Researcher: This site on the CVNH domain-containing protein from Rhizobiaceae mixes nonpolar side chains, an exposed strand backbone and acidic loops. How does a nanobody cover the greasy parts without stranding polar groups away from water?

The target sequence is: MRSLALFAACGCVSGVSIAAPTFLDGAYGNAEGCIYAKTGESSGADAFFLLNDEGITTATAYCQFEGTAAKTASGFSIRTRCDAEGEVGPKETVALDRSAMGYTIRFNDGTTWGPLSQCRR

The starting nanobody is: QVQLQESGGGLVQPGGSLRLSCAASGFFFPLYAMYWVRQAPEKGLEWVSTINARGGKTYYKDSVKGRFTVSRDNAKNTLYLQMNSLKPEDAAQYYCAKPDEIDLLLGTVILSRGQGTQVTVSS

The two are predicted to dock like this:
């Protein structure tokens, strides 16, 4: 797991509490994916997409993130391996592209899923 | 590199049957819903069928329901279309297609397709 990082803010402050960094500021999904993030249960809908710090979850697949996300000009890139329906996929680096609408996931073959909006609290 | 190779087309009489296959490579096939589309001469692309990634949900254009069956074998990276009771209006170039962009804001899917396989129906 990632180590705690110390942040040096502009201007010195005493007593700064440092939490372990996450690279996303919460969970992102379509409506069904955000319901899953809240409840832990899938409705069985085909259009189910959830993105968080741990990976990408769909109705039929889980793509686990491995290692540390690297910051890019448009968001992040991260090593990923998808498992779907009992089949183990190859490891690849996916891009998570930020826009005003949330994140779009981009795979090595150029395929995109998104935008995924930030899930409400 | 994404590749989709369709096969199994040919010439049949009305009422005949064909089974189309699509061999997929260059992407993790079990992750994606898959599509059959077709194009008749001087017409645009027409959606025919969709199958979800697991293979448990299938969808059909009304004019082919009950005659066509889409299926997939995720271990073999292969998509199938069984076409029964073929009619002259089914004659077209048939394409296997995968989603390239799933736009969750607009609710649209942009597809990439293979080279296709020709289905000809004539007496």
């Amino acid at each position: 797991m990632r180590s705690l990082a110390l942040f040096a803010a502009c201007g010195c402050v005493s007593g700064v509490s440092i939490a372990a960094p996450t690279f996303l500021d919460g969970a992102y999904g379509n409506a069904e994916g955000c319901i899953y993030a809240k409840t832990g249960e899938s409705s069985g809908a085909d259009a189910f997409f959830l993105l968080n710090d741990e990976g990408i979850t769909t109705a039929t697949a889980y793509c686990q993130f491995e290692g540390t996300a690297a910051k890019t000009a448009s968001g992040f890139s991260i090593r990923t391996r998808c498992d779907a329906e009992g089949e183990v996929g190859p490891k690849e680096t996916v891009a998570l592209d930020r826009s005003a609408m949330g994140y779009t996931i981009r795979f090595n073959d150029g395929t995109t899923w998104g935008p995924l909006s930030q899930c409400r609290r | 590199q994404v590749q989709l190779q369709e096969s199994g087309g040919g010439l049949v009489q009305p009422g005949g049957s064909l089974r189309l296959s699509c061999a997929a490579s260059g992407f993790f096939f079990p992750l994606y819903a898959m599509y059959w589309v077709r194009q008749a001469p001087e017409k645009g692309l027409e959606w025919v069928s969709t199958i979800n990634a697991r293979g448990g949900k299938t969808y059909y254009k009304d004019s082919v329901k009950g005659r066509f069956t889409v299926s997939r074998d995720n271990a073999k990276n292969t998509l199938y279309l069984q076409m029964n009771s073929l009619k002259p209006e089914d004659a077209a170039q048939y394409y296997c297609a995968k989603p390239d962009e799933i736009d969750l804001l607009l609710g649209t899917v942009i597809l990439s397709r293979g080279q296709g396989t020709q289905v000809t129906v004539s007496s």

Modeller: We can compare variants, each against the working design, meaning the best so far. All structures and binding outcomes here are computed predictions, not measurements.

Researcher: The first trial is Asn52Tyr/Lys98Tyr. The binder's Asn52, in CDR2, grazes target Asp46, while Lys98, in CDR3, forms a salt bridge with target Asp109 and a hydrogen bond to Thr111. What happens?

Modeller: The pair scores far below the starting design, with no reliable pose. Tyrosine cannot replace lysine's positive charge and may crowd position 52, so either substitution could be responsible.

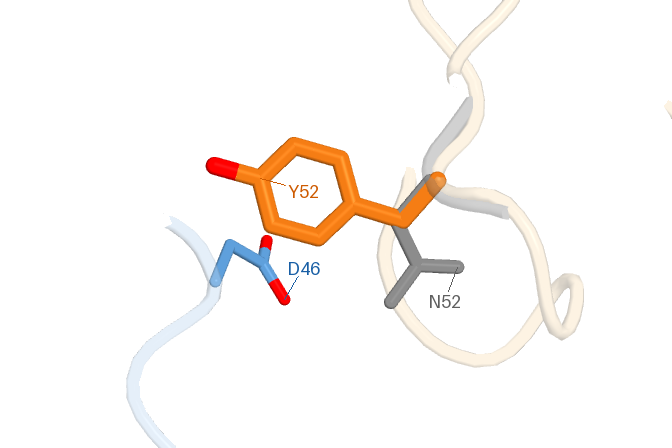
Asn52Tyr is overlaid on the earlier pose near target Asp46, with the old side chain gray, the new orange and the target blue. Only one of the repeated predictions is pictured each time, with dashes for its possible hydrogen bonds; the text follows the consensus of the predictions, so the two can differ.

Researcher: What about Phe28Glu? That CDR1 ring lies against target Cys82, Ala84 and the loop from Glu87 to Pro90.

Modeller: It is predicted to be very harmful, and the binder has no convincing placement. Glutamate probably fails both by removing a broad nonpolar surface and by bringing negative charge near target Glu87.

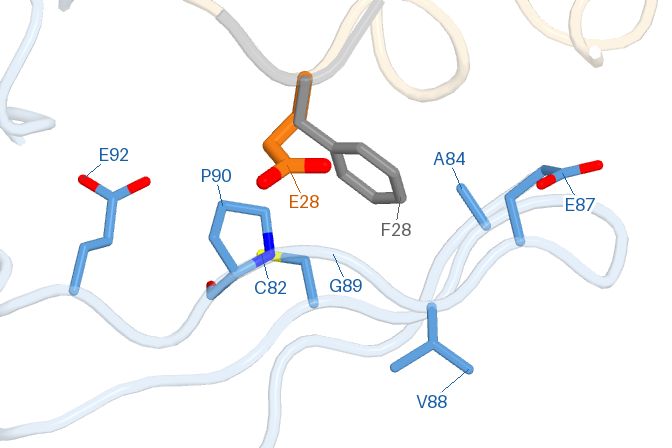
Phe28Glu is overlaid on the earlier pose beside target Cys82, Ala84, Glu87 and Pro90.

Researcher: Take Arg54Met/Leu104Tyr. In CDR2, Arg54 pairs with target Glu85. In CDR3, Leu104 nestles against target Phe49, Gly114 and Leu116, and hydrogen-bonds to Gly114, backbone to backbone.

Modeller: This underperforms badly in silico, leaving no trustworthy contacts to read. Methionine gives up the salt bridge, and tyrosine may be too bulky for leucine's place, but their effects cannot be separated.

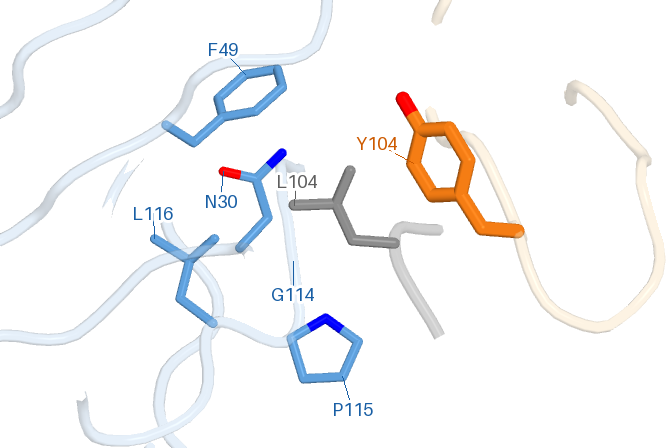
Leu104Tyr is superimposed on the earlier pose near target Phe49, Gly114 and Leu116.

Researcher: And Asn52Thr/Arg54Lys, at the CDR2 positions that brush target Asp46 and pair with target Glu85?

Modeller: The variant scores far below the start, and its pose is uncertain. Keeping the positive charge is not enough in this pair. Arginine's reach and broad guanidinium group may matter, or branched threonine may disturb the loop.

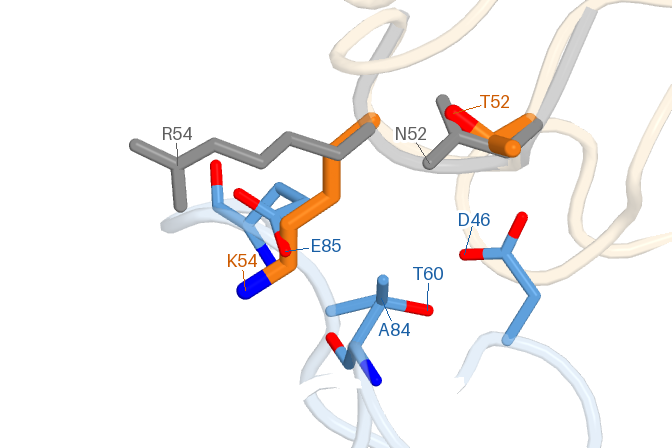
Asn52Thr/Arg54Lys is superimposed on the earlier pose with target Asp46, Thr60, Ala84 and Glu85.

Researcher: Glu101Gln/Leu104Trp changes CDR3, where Glu101 only skims target Thr112 and Leu104 meets target Phe49, Gly114 and Leu116. How does it fare?

Modeller: It is predicted to be strongly harmful, with no dependable pose, so the start remains the working design. Another large aromatic at 104 accompanies a poor result, suggesting limited room, although Gln101 could contribute.

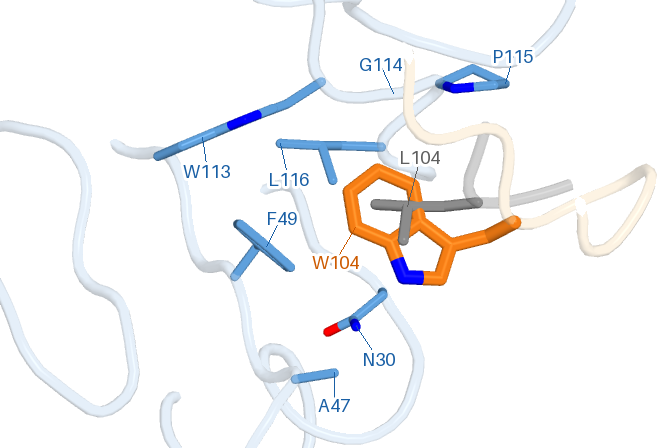
Leu104Trp appears with target Phe49, Trp113, Gly114 and Leu116.

Researcher: What of Asp100Leu? This CDR3 aspartate hydrogen-bonds through its backbone to the backbone of target Thr112.

Modeller: Leucine outperforms aspartate in silico and enters the working design. The backbone bond persists, and binder Pro30 gains contact with target Ala84. Leucine is probably easier to shield from water than a carboxylate, and may relieve repulsion from target Asp109, though its own contacts reveal no cause.

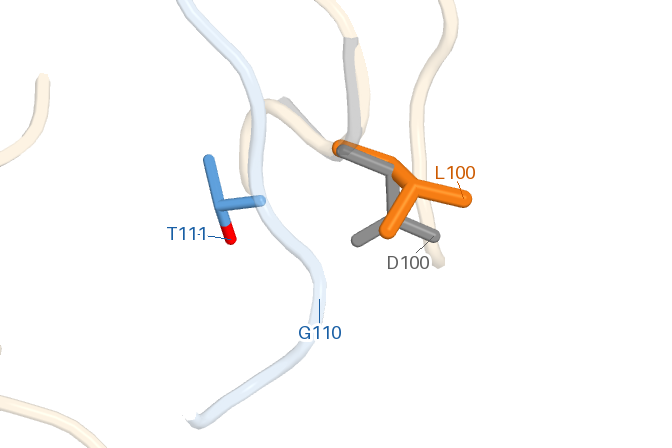
Asp100Leu is shown beside target Gly110 and Thr111.

Researcher: Next is Phe28Tyr/Leu100Asp. The binder's ring covers target Cys82, Ala84 and Glu87 through Pro90, while its Leu100 backbone bonds to target Thr112.

Modeller: That scores far below the working design and yields no reliable pose. The start already has a defined interface with Asp100, and this variant differs from it only by Tyr28. The added hydroxyl likely lacks room or a polar partner.

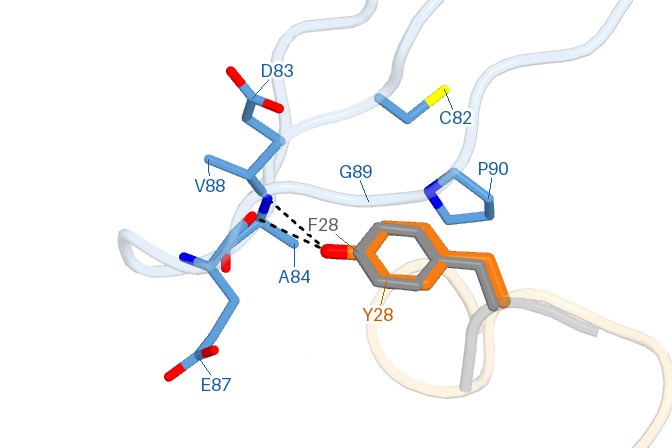
Phe28Tyr is drawn among target Cys82, Ala84, Glu87, Val88 and Pro90.

Researcher: How about Pro99Val, at a CDR3 residue that just brushes target Thr111?

Modeller: It underperforms severely in silico. Valine lightly touches target Thr111 and Trp113, while binder Leu31 loses contact with target Cys82. Proline restricts backbone rotation, so it may hold CDR3 in a shape that also supports CDR1.

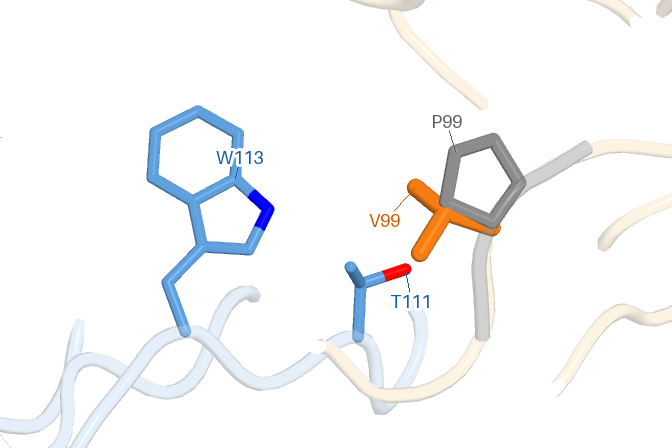
Pro99Val is shown near target Thr111 and Trp113, with the old binder laid onto the new pose.

Researcher: Consider Ala53Pro/Leu105Phe. Ala53 in CDR2 rests on target Thr60, and Leu105 in CDR3 on target Met101 and Pro115.

Modeller: Together they are predicted to be harmless but bring no gain, so neither is kept. Both new residues retain the same partners, suggesting that these positions can accommodate different nonpolar shapes.

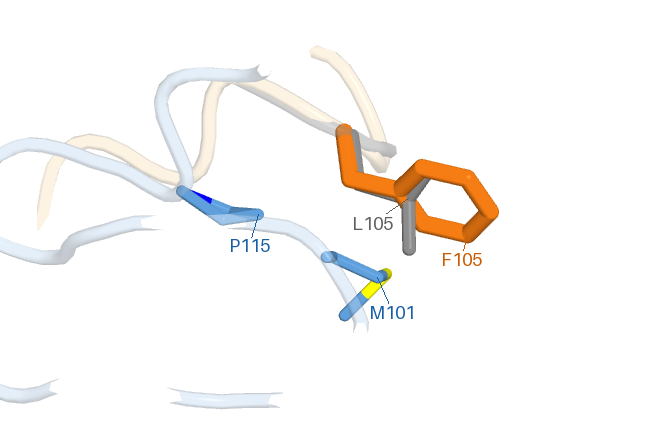
Leu105Phe appears beside target Met101 and Pro115.

Researcher: And Gly26Ile, where the CDR1 glycine makes only glancing contact with target Asp109?

Modeller: It scores about level with the working design, which stays unchanged. Isoleucine finds no lasting partner, and binder framework residue Val2 loses contact with target Asp109. That fringe of the interface seems to contribute little.

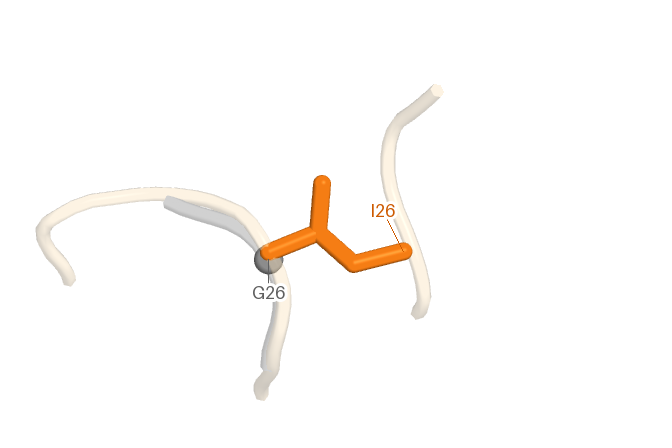
Gly26Ile is shown with no target residue close enough to draw.

Researcher: Ala53Pro/Tyr59Ser alters CDR2, where Ala53 touches target Thr60 and Tyr59 hydrogen-bonds to target Asp46. What follows?

Modeller: The pair is predicted to be helpful, and both substitutions are carried forward. Pro53 still meets target Thr60, while Ser59 has no steady partner. Binder Lys57 now lies against target Asp46 and gives up its bond to the target's Gly44 backbone. Serine may leave lysine room to settle, and proline may stiffen the loop. Pro53 brings no net gain alongside Phe105, which hints at Ser59 without isolating it.

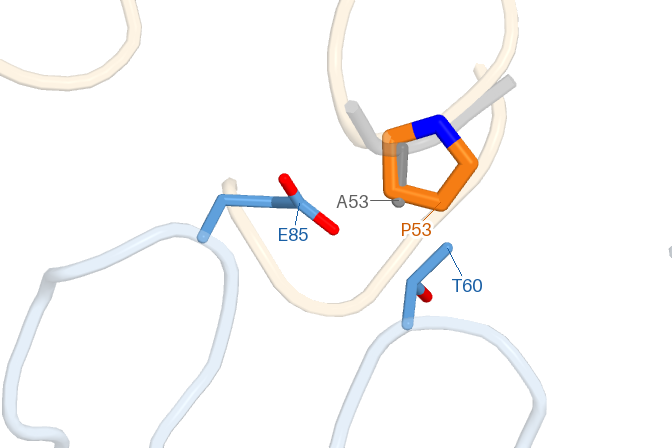
Ala53Pro is drawn with target Thr60 and Glu85.

Researcher: What about Gly56Asp/Ile102Val? Gly56 in CDR2 has no regular target contact. Ile102 in CDR3 touches target Phe49 and Trp113, and pairs its backbone with target Thr112 and Gly114.

Modeller: This scores above the working design and replaces it. Val102 keeps the backbone bonds and target Trp113 but leaves Phe49, and Asp56 finds no partner. Binder Tyr32 gains a hydrogen bond to target Asp109. A smaller residue might let neighbouring loops seat better, but the contacts do not settle which substitution helps.

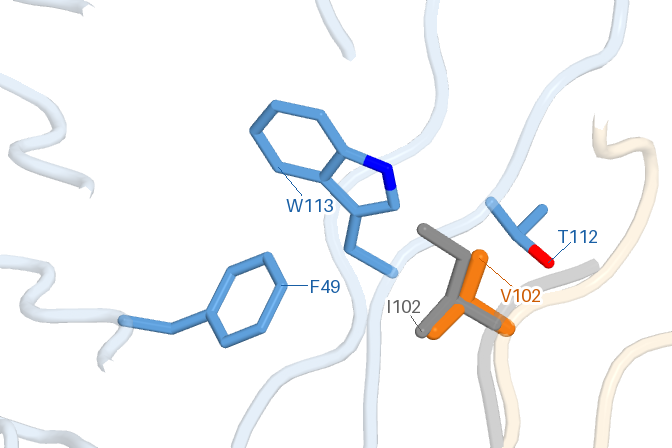
Ile102Val appears with target Phe49, Thr112 and Trp113.

Researcher: Then Pro53Gln/Leu104Met, changing the binder's contacts with target Thr60 and with target Phe49, Gly114 and Leu116?

Modeller: It performs about equally in silico and is not adopted. Gln53 still meets target Thr60. Met104 preserves leucine's contacts and adds target Trp113. Elsewhere, binder Phe28 reaches target Asp83, and binder Arg54 leaves target Thr60. Flexible methionine plausibly fits where rigid aromatic rings may not.

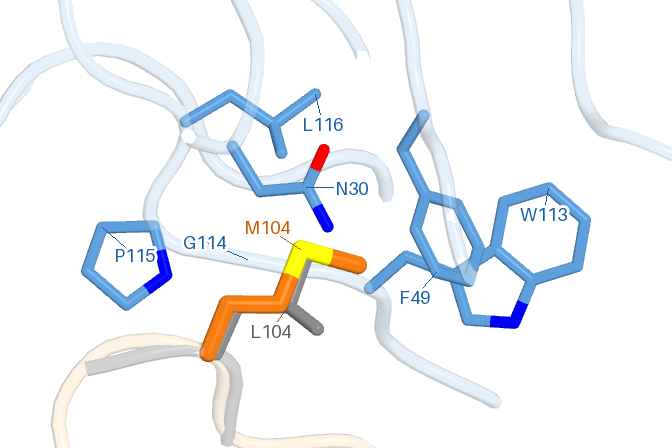
Leu104Met is shown among target Phe49, Trp113, Gly114 and Leu116.

Researcher: In Pro30Leu/Val102His, the CDR1 proline starts against target Ala84 and Glu87, and the valine against target Trp113, with its backbone bonded to that strand. What is the result?

Modeller: The variant underperforms in silico. Leu30 touches target Glu85 and Glu87, while His102 keeps the backbone bonds and reaches target Phe49. However, binder Phe27 and Tyr32 lose their contacts with target Asp109, and binder Phe28 loses target Val88. Either larger residue may be displacing CDR1.

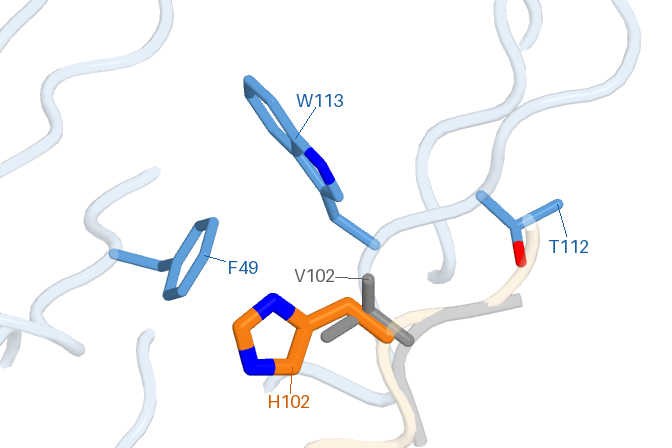
Val102His is drawn beside target Phe49, Thr112 and Trp113.

Researcher: How does Leu105Glu/Ile110Thr do? Both are in CDR3, with Leu105 on target Met101 and Pro115, and Ile110 making no sustained contact.

Modeller: It is predicted to be harmless, without displacing the working design. Glu105 keeps the same neighbours, and Thr110 stays off the target. Glutamate's methylene groups may supply the contact while its charge remains in water.

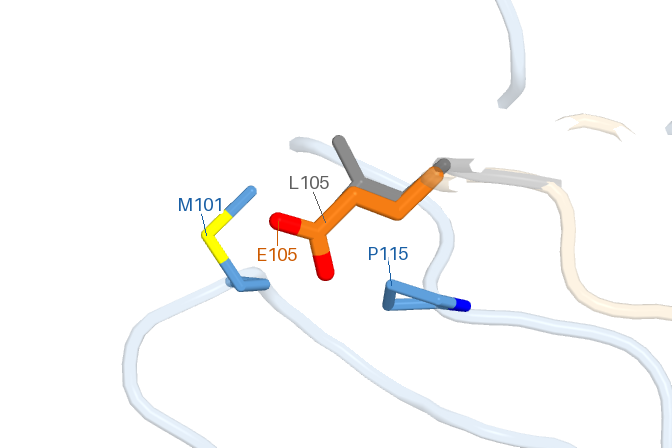
Leu105Glu appears next to target Met101 and Pro115.

Researcher: And Pro30Lys/Leu105Asp, where binder Pro30 meets target Ala84 and Glu87, and binder Leu105 meets target Met101 and Pro115?

Modeller: That scores below the working design and is dropped. Both positions keep their partners, and Lys30 adds hydrogen bonds to the backbone of target Ala84 and Glu85. Binder Lys57 regains its bond to target Gly44, while binder Phe27 leaves target Asp109. Losing proline's rigidity, or holding a charge closer to the surface on short aspartate, may outweigh the added bonds.

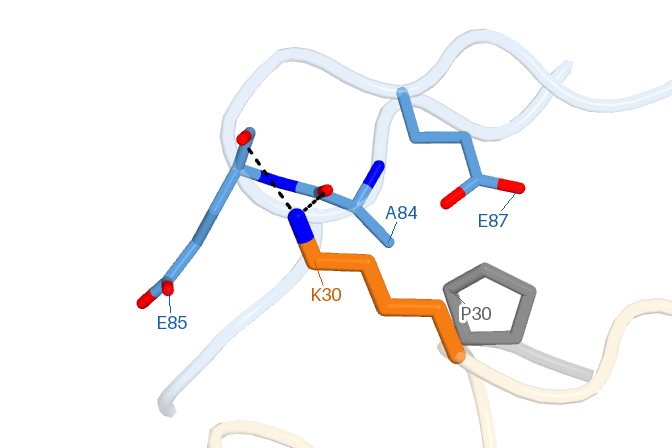
Pro30Lys is shown with target Ala84, Glu85 and Glu87.

Researcher: Which design ranks highest overall?

Modeller: The one carrying Ala53Pro/Gly56Asp/Tyr59Ser/Asp100Leu/Ile102Val. It scores far above the start and has a confidently predicted interface.

Its sequence is: QVQLQESGGGLVQPGGSLRLSCAASGFFFPLYAMYWVRQAPEKGLEWVSTINPRGDKTSYKDSVKGRFTVSRDNAKNTLYLQMNSLKPEDAAQYYCAKPLEVDLLLGTVILSRGQGTQVTVSS

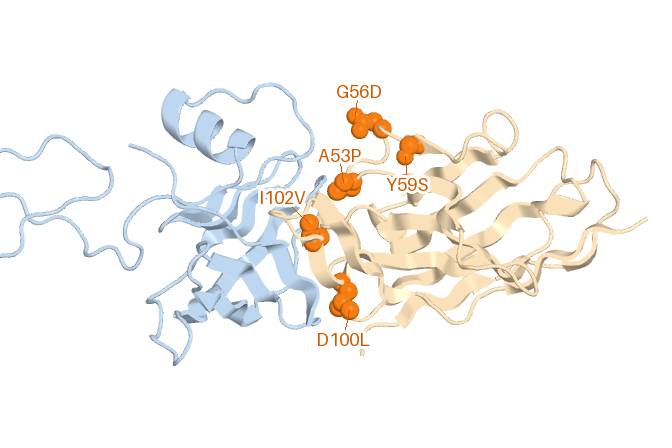
The final complex shows the target in pale blue and the binder in pale orange, with side chains that differ from the start as orange spheres.

Researcher: So what does this target want from a binder?

Modeller: The predictions favor a CDR3 whose backbone pairs with target Thr112 and Gly114, carrying modest nonpolar side chains: leucine at 100, valine at 102, and leucine or methionine at 104. Binder Pro99 appears to support that arrangement. In CDR1, they favor phenylalanine at 28, with Leu31 and Tyr32 covering target Trp113. Around this core, the best design pairs binder Arg54 and Lys57 with target Glu85 and Asp46, and binder Lys98 with target Thr111.

Binder positions 26, 53 and 105 look more permissive. The predictions argue against glutamate or tyrosine at 28 and valine at 99. Less certainly, because those trials involve paired substitutions, they discourage large aromatics at 104, histidine at 102, aspartate at 105, and replacing Pro30, Asn52, Arg54 or Lys98.